Student: Which surface does this minibinder cover? Its target is an HTH crp-type domain-containing protein from Bacillota, possibly just one domain of it.

Target sequence: MNEWIGQVLPFWKDLTETEKQMLLTHTALEEYEKGVLLHIDGGDCAGVQIVKEGQVRVYITSPSGGEITLYRLVEGDVSILSASCMIKGMDISLDMMMESDTVLYTIPKEIYKKLNDTNTAVKDYTMEMVSERFSDVMWLFNQYVFSNAASRLAGAILEHMALAGEEKFSITHDVLARDMGTAREVVTRLLKQFQTEGYVRLSRGYIEVLDAKALKKI

Starting binder sequence: MSEETKKEIAYFMELMRQLSDALNIDPGDDDDAKEKKIERELELYGKLIKSQHKIIEMLYAER

Structure prediction before any mutation:
């Protein structure tokens, strides 16, 4: 146990003997079967978790029940976000699904906080792990923020309406697709969806905006 | 995109600007200034991650 943790935690060599003993004495080992769900409460987290064995899917759940995978953790990976309650301004709730039989070490939040507050190597490690998690999530964030085709289509429709000076104007699905940098089939599907919702009316070669206010909110 | 989501994205972008400013501060050889710089950066990363999660949840719910 002790030698493996020292190999995983880069700051281990920079701990005093007292600090090492405090960490080893209070770190808990927990075993979970495949399929177990752990909910990490942003207000009352368990602490820093280290995957000794297994595969863990970290995700968030939308109000409609859809799951969005953020990243996965495997042997040797450290879950700094499971200690989010210790980091000023973070306090994030998240879910962890055990995709296999899993063994976790948990460094209690009070123990990790004490090390982080008093040992510069631990503080540097905490920063590195948090910045790495930010970068991992940033990739997914960009897909959602900058690749939202419905929002881009709504914007393109409103721009063409303004250029035409009328709510009904001539435009093809190919032109809209080029404006958006996407496939014509994506535009066609979204326009049909907008018509079903009552935002537009489609006719041969024309789009009529029925609810510009709703389009602005997309 | 809802107005609530647009406001949260604006807040995220402001936090990004603050992080850029914080990263560019040169604390010199002062150990206290170095520690305060790290603490500020950590706080900004924390707020940024929280905002990222919130925006992703909101956009997923709106699709």
């Amino acid at each position: 146990m002790n030698e493996w943790i020292g190999q995983v935690l880069p700051f281990w060599k920079d701990l005093t003997e007292t600090e090492k003993q405090m960490l080893l004495t209070h770190t808990a080992l927990e075993e979970y079967e495949k399929g177990v769900l752990l909910h990490i409460d942003g207000g009352d987290c368990a602490g820093v978790q280290i995957v000794k064995e297994g595969q863990v899917r970290v995700y968030i759940t939308s109000p409609s029940g859809g799951e969005i995978t953020l990243y996965r953790l495997v042997e040797g990976d450290v879950s700094i976000l499971s200690a989010s309650c210790m980091i000023k301004g973070m306090d994030i709730s998240l879910d962890m699904m055990m995709e296999s039989d899993t063994v976790l070490y948990t460094i209690p939040k009070e123990i990790y906080k004490k090390l982080n507050d008093t040992n510069t190597a631990v503080k540097d490690y905490t920063m590195e792990m948090v910045s790495e998690r930010f970068s991992d999530v940033m990739w997914l964030f960009n897909q959602y923020v900058f690749s939202n085709a419905a929002s881009r289509l709504a914007g393109a429709i409103l721009e063409h309406m303004a250029l035409a000076g009328e709510e009904k104007f001539s435009i093809t699905h190919d032109v809209l697709a080029r404006d958006m940098g996407t496939a014509r089939e994506v535009v066609t599907r979204l326009l049909k969806q907008f018509q079903t919702e009552g935002y537009v009316r489609l006719s041969r070669g024309y789009i009529e905006v029925l609810d510009a206010k709703a389009l602005k909110k997309i | 995109m809802s107005e609530e989501t647009k406001k949260e994205i604006a807040y995220f972008m402001e936090l990004m600007r603050q992080l850029s400013d914080a990263l560019n501060i040169d604390p010199g050889d002062d150990d206290d200034a170095k520690e305060k710089k790290i603490e500020r950066e950590l706080e900004l990363y924390g707020k940024l991650i929280k905002s990222q999660h919130k925006i992703i949840e909101m956009l997923y719910a709106e699709r």

Tutor: It covers a largely hydrophobic helical stretch of the target, running from Lys123 past Met127, Phe134 and Phe141 to Val145, along with neighboring strands and loops. The 63-residue binder lays its second helix along this surface, with support from its first. Structures and outcomes here are all computed, so any verdict on binding describes a predicted interface that no experiment has checked. Each mutant is compared with the template, meaning the best design so far.

Student: What happens when the binder's arginine 63 goes to glutamine?

Tutor: The mutant ranks higher and becomes the template. Neither residue makes a steady target contact from the binder's tail. Binder Ile49 gains a contact with target Met90, but nothing at the edited site explains the improvement.

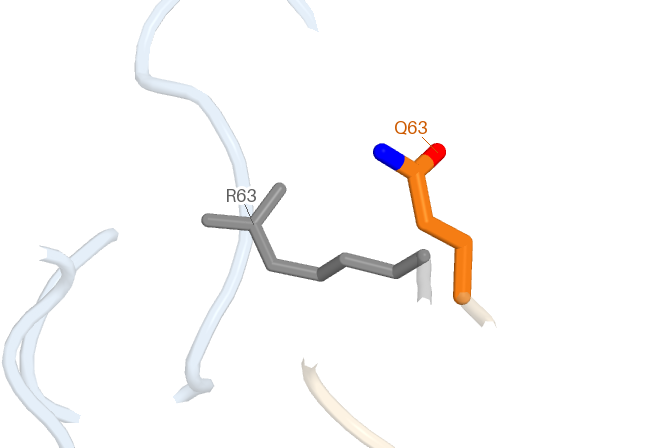
Arginine 63 to glutamine, with the old side chain gray and the new one orange; target residues, blue in close-ups, are too distant to appear here. Only one of the repeated predictions is pictured each time, with dashes for its possible hydrogen bonds; the text counts only contacts that most of the models share.

Student: What about tyrosine 60 to glutamate?

Tutor: That is predicted to be severely damaging. Binder Tyr60 rests against target Ser62, Gly66, Ile68 and Gly181, whereas the mutant cannot be placed reliably. A charged carboxylate is probably a poor substitute for a broad ring on that patch.

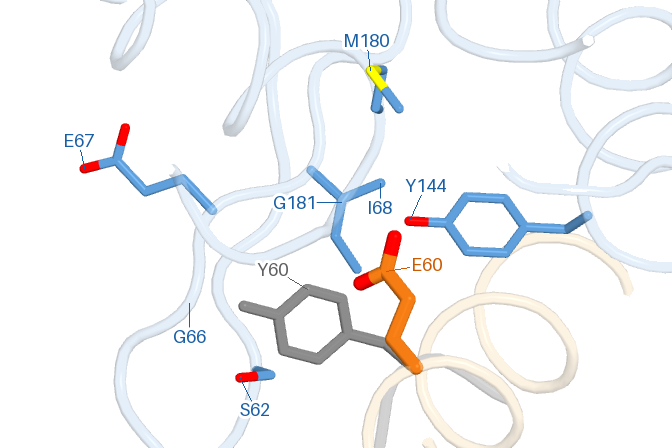
Tyrosine 60 to glutamate, near target Ser62, Gly66, Ile68, Tyr144 and Gly181.

Student: And histidine 53 to asparagine together with leucine 59 to lysine?

Tutor: The pair ranks far lower. Binder His53 meets target Ile60 and Ile92, and binder Leu59 meets target Tyr144 and Val145. With both replaced, no convincing complex emerges. Either edit could spoil hydrophobic packing, and their effects cannot be separated.

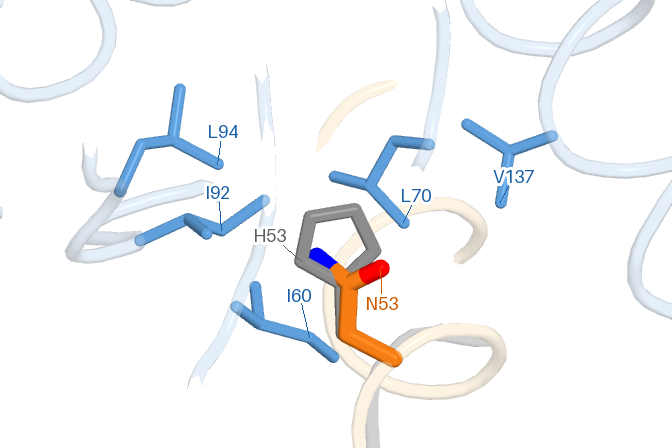
Histidine 53 to asparagine, among target Ile60, Leu70 and Ile92.

Student: How does glutamate 41 to leucine fare?

Tutor: It ranks much lower. Binder Glu41 lies against target Met127, which might seem a good partner for leucine, yet the mutant has no dependable binding position. That contact does not explain the loss.

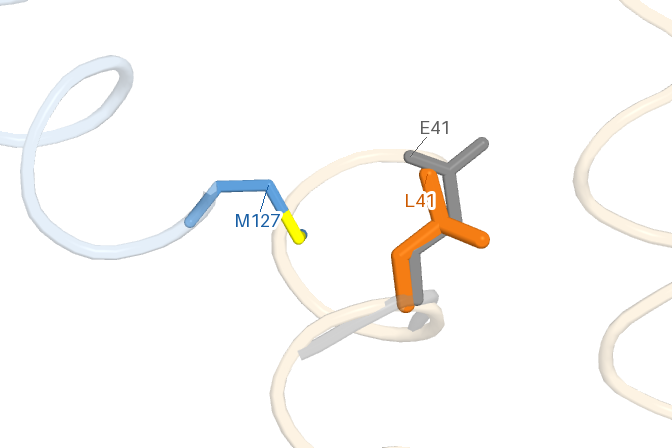
Glutamate 41 to leucine, beside target Met127.

Student: Suppose we take glutamate 41 to methionine and tyrosine 45 to phenylalanine?

Tutor: Together they are predicted to be very damaging. In the template, both positions touch target Met127, and the tyrosine also spans target Val130, Ser131 and Phe134. The mutant's placement is uncertain. Losing the hydroxyl may matter, but the leucine mutant suggests that replacing Glu41 could be enough.

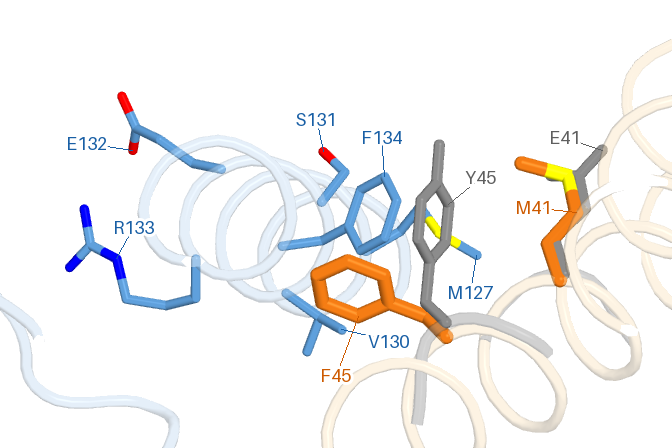
Glutamate 41 to methionine and tyrosine 45 to phenylalanine, with target Met127, Val130, Ser131 and Phe134.

Student: What does glutamate 43 to aspartate do?

Tutor: It is predicted to be tolerated, ranking about level, so the template stays. Binder Glu43 leans on target Lys88, which the shorter aspartate only grazes. Binder Ile49 and His53 also lose target Met90 and Ile92, respectively, suggesting that these loop contacts are dispensable.

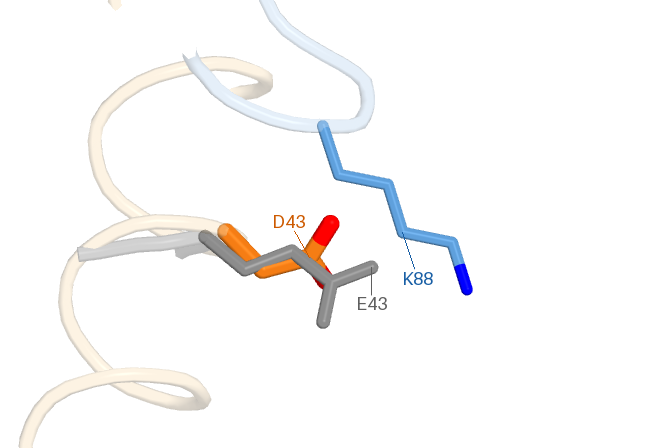
Glutamate 43 to aspartate, next to target Lys88.

Student: And lysine 47 to asparagine with leucine 48 to phenylalanine?

Tutor: This mutant ranks far lower. Binder Lys47 touches target Gly89 and binder Leu48 sits against target Phe134, but after the edits no trustworthy arrangement remains. The new ring may crowd Phe134, though either edit could be responsible.

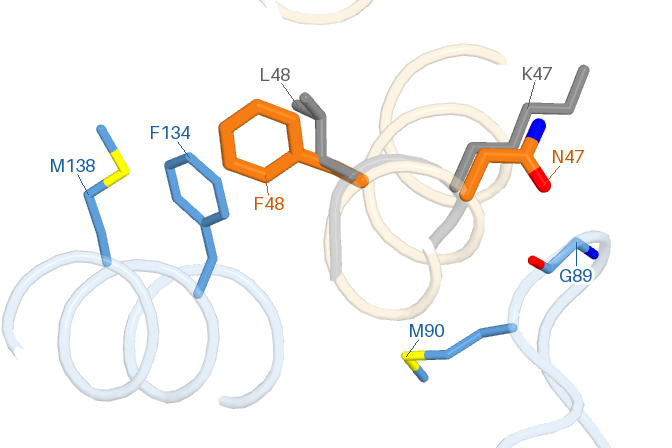
Lysine 47 to asparagine and leucine 48 to phenylalanine, near target Gly89, Met90, Phe134 and Met138.

Student: How about isoleucine 49 to glutamine?

Tutor: It ranks lower. Binder Ile49 nestles among target Leu81, Met90 and Phe134. With glutamine, the binder sits differently and the new side chain meets target Phe141 instead. The polar amide probably suits the original hydrophobic pocket poorly.

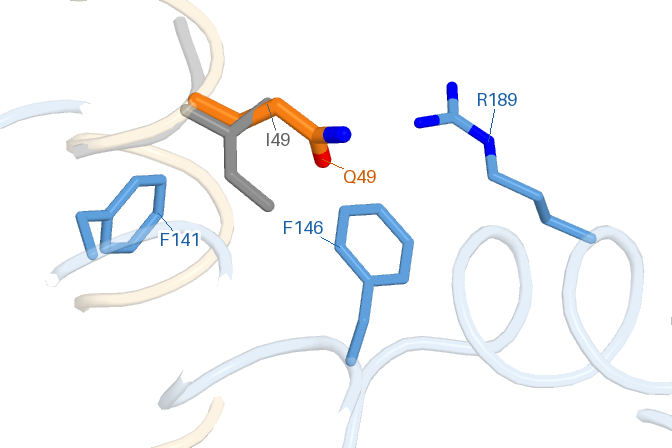
Isoleucine 49 to glutamine, with target Phe141, Phe146 and Arg189.

Student: What comes of methionine 13 to tyrosine?

Tutor: The edit is predicted to be advantageous and joins the template. Binder Met13 has no lasting target contact, while tyrosine brushes target Phe141 and Phe146. It may help cover that aromatic patch, but the touch is light, and binder Ile49 and His53 lose target Met90 and Ile92, so the explanation is tentative.

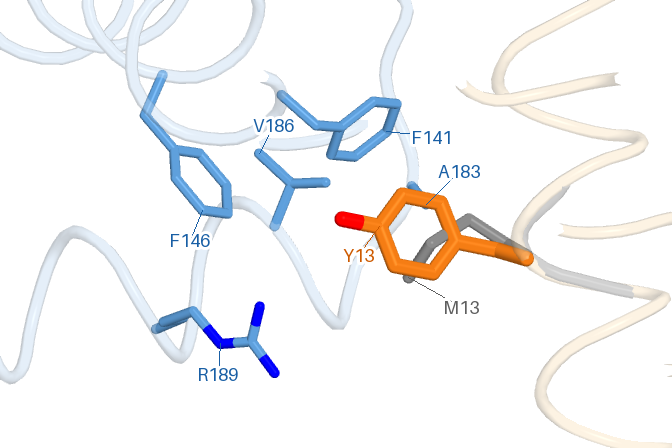
Methionine 13 to tyrosine, near target Phe141 and Phe146.

Student: And glutamate 57 to asparagine?

Tutor: That one ranks lower. The side chain moves from target Ile60 to target Ser62, while binder His53 regains target Ile92. These small shifts offer no clear cause.

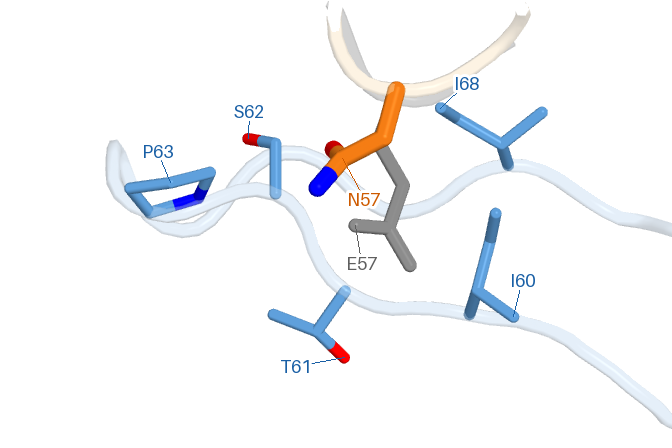
Glutamate 57 to asparagine, beside target Ile60, Ser62 and Pro63.

Student: What if leucine 48 goes to lysine?

Tutor: It is predicted to be highly damaging. Binder Leu48 presses against target Phe134, and with lysine there the complex cannot be modelled with confidence. Putting a charge against this hydrophobic surface is probably costly.

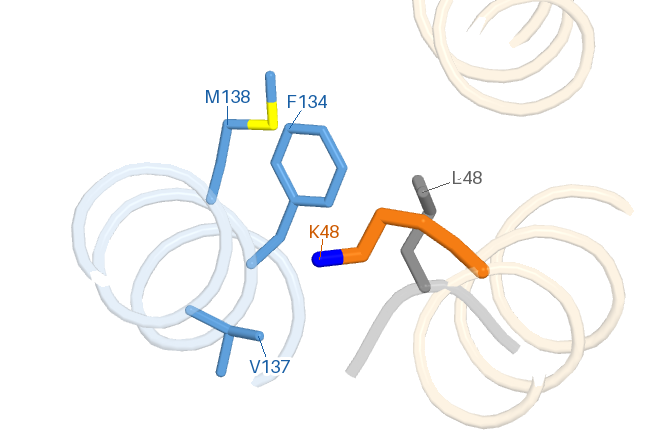
Leucine 48 to lysine, with target Phe134, Val137 and Met138.

Student: Where does isoleucine 38 to glutamate rank?

Tutor: Lower than the template. Binder Ile38 lies along target Lys123. Glutamate might be expected to pair with that lysine, but it ends up near target Asp124. Repulsion between the acids and lost packing are plausible causes, although contacts also shift elsewhere.

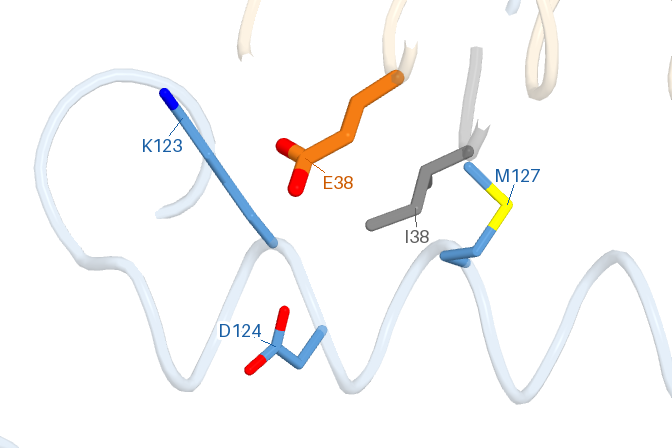
Isoleucine 38 to glutamate, near target Lys123, Asp124 and Met127.

Student: What about glutamate 41 to valine?

Tutor: This ranks far lower. The contact with target Met127 gives way to a binder with no reliable placement. Leucine, valine and, in a pair, methionine all fare badly here, so the glutamate's charge or polarity may matter in a way its contacts do not reveal.

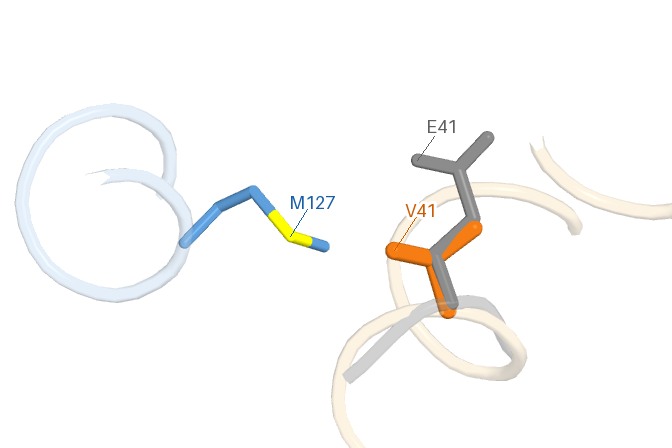
Glutamate 41 to valine, beside target Met127.

Student: And glutamine 52 to tryptophan?

Tutor: The edit is predicted to be strongly damaging. Binder Gln52 fits among target Phe134, Val137 and Phe141 and hydrogen bonds to the backbone of Phe134. The mutant finds no credible fit, probably because tryptophan is too bulky and cannot reproduce that bond.

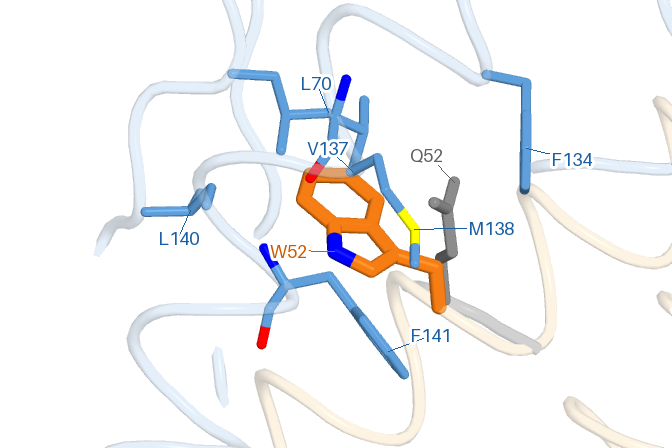
Glutamine 52 to tryptophan, among target Phe134, Val137 and Phe141.

Student: How do phenylalanine 12 to leucine and glutamate 35 to aspartate do together?

Tutor: They rank much lower. Binder Phe12 bridges target Phe134, Met138 and Phe141, whereas leucine reaches only Phe141. Aspartate loses the faint touch of binder Glu35 on target Lys123. Among other shifts, binder Met16 slides from target Phe134 to Met138. Reduced aromatic packing is a plausible cause, but neither edit is seen alone.

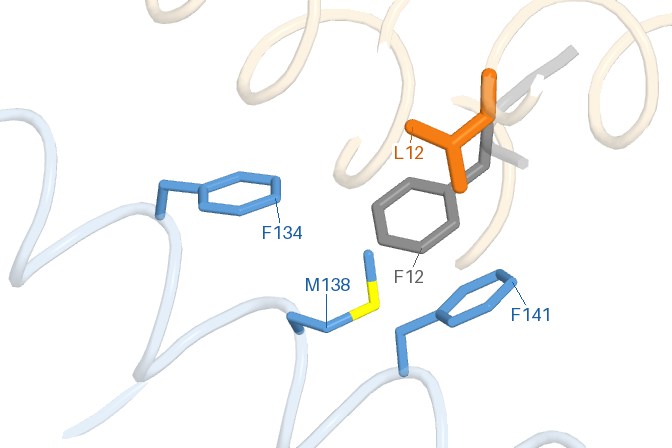
Phenylalanine 12 to leucine, with target Phe134, Met138 and Phe141.

Student: What happens with glutamate 57 to alanine?

Tutor: It ranks higher and is carried into the template. Alanine trades target Ile60 for Ser62, and binder His53 also loses Ile60. Asparagine likewise removes the charge and reaches Ser62, yet ranks lower, so alanine's small size or its preference for helices is the likelier benefit.

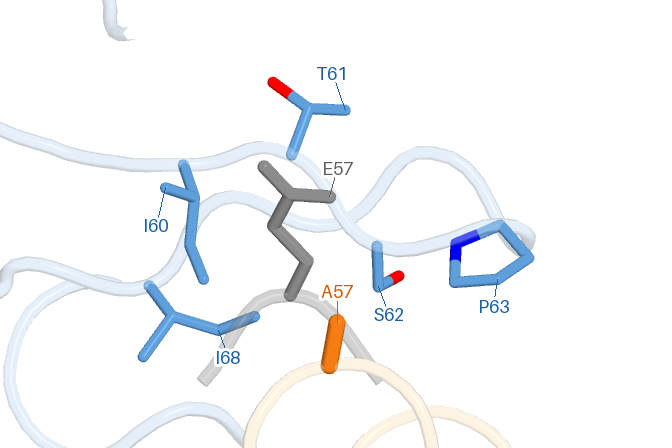
Glutamate 57 to alanine, beside target Ile60, Ser62 and Pro63.

Student: And isoleucine 9 to leucine with isoleucine 38 to tryptophan?

Tutor: The combination is predicted to be advantageous, and both edits enter the template. Binder Ile9 has no steady contact at this stage, while leucine reaches target Phe141 and Val145. Where binder Ile38 meets only target Lys123, tryptophan covers target Asn116, Lys123, Thr126 and Met127 and hydrogen bonds to the backbone of Lys123. The broader packing seems to outweigh lost contacts with target Ile92 and Gly181, though neither edit can be credited separately.

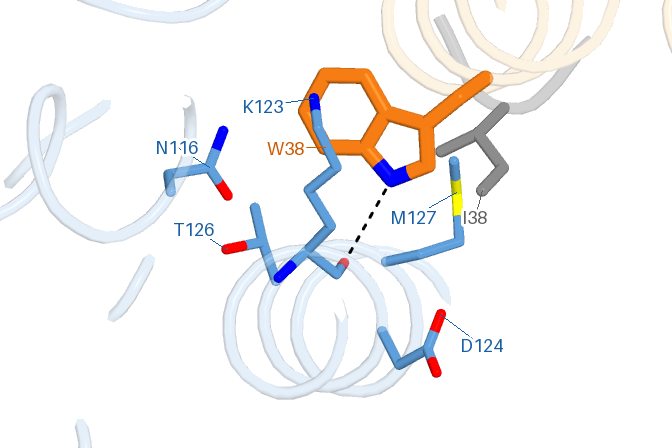
Isoleucine 38 to tryptophan, near target Asn116, Lys123, Thr126 and Met127.

Student: What about leucine 9 to tryptophan?

Tutor: That mutant ranks far lower. Binder Leu9 touches target Phe141 and Val145, but tryptophan keeps only Phe141, and binder Leu59 loses Val145 too. The large ring may disturb how both helices settle around that valine.

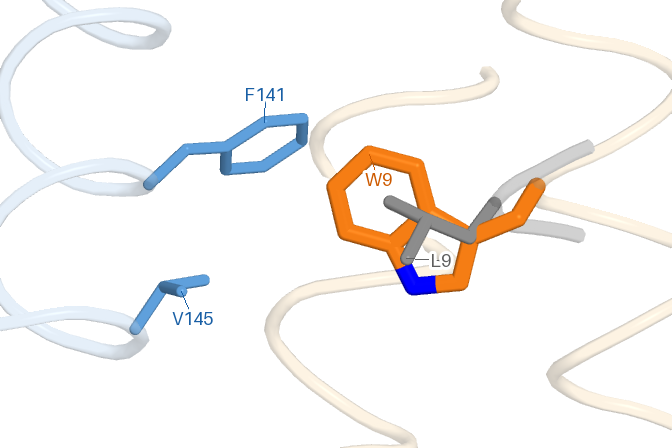
Leucine 9 to tryptophan, beside target Phe141 and Val145.

Student: Which design is best overall?

Tutor: The one combining arginine 63 to glutamine, methionine 13 to tyrosine, glutamate 57 to alanine, isoleucine 9 to leucine and isoleucine 38 to tryptophan. It ranks far higher than the start, and its interface is predicted with confidence.

Its sequence is: MSEETKKELAYFYELMRQLSDALNIDPGDDDDAKEKKWERELELYGKLIKSQHKIIAMLYAEQ

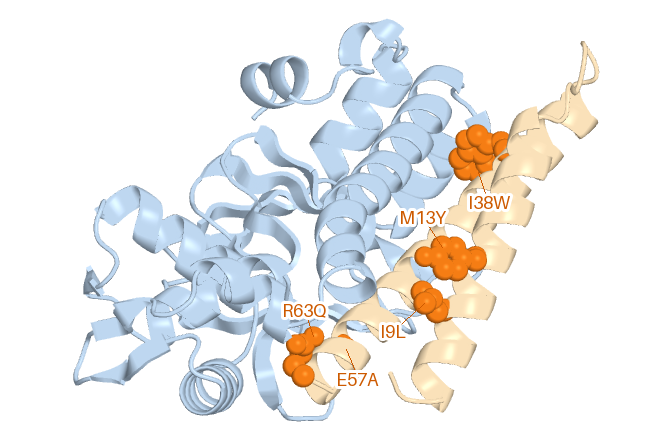
The whole final complex, with the target pale blue, the binder pale orange and the side chains that differ from the start as orange spheres.

Student: So what does this target want from a binder?

Tutor: The predictions favor closely fitted hydrophobic cover over target Phe134, Phe141 and Val145. On the binder, that means aliphatic side chains at Leu9, Leu48 and Ile49 and, judging from paired edits, probably Phe12 and Leu59 as well. Within this patch, binder Gln52 supplies a slim amide that reaches the target backbone.

Around that center, they favor aromatic binder residues: Tyr60 against target Gly66 and Ile68, Tyr13 near the target's phenylalanines, and Trp38, seen only together with the edit at position 9, over target Lys123 and Met127. Binder Leu42 and Tyr45 cover target Met127 and Val130, and binder His53 meets the strands, though none is varied alone. Glu41, Ala57 and Gln63 are also preferred on the binder, for reasons the contacts leave open.

The predictions argue against charge at binder positions 48 and 60, an acid at 38, a polar amide at 49, asparagine at 57, hydrophobic replacements at 41, and tryptophan at 9 or 52. Extra bulk appears to help only where it can spread over the target without disturbing the existing fit.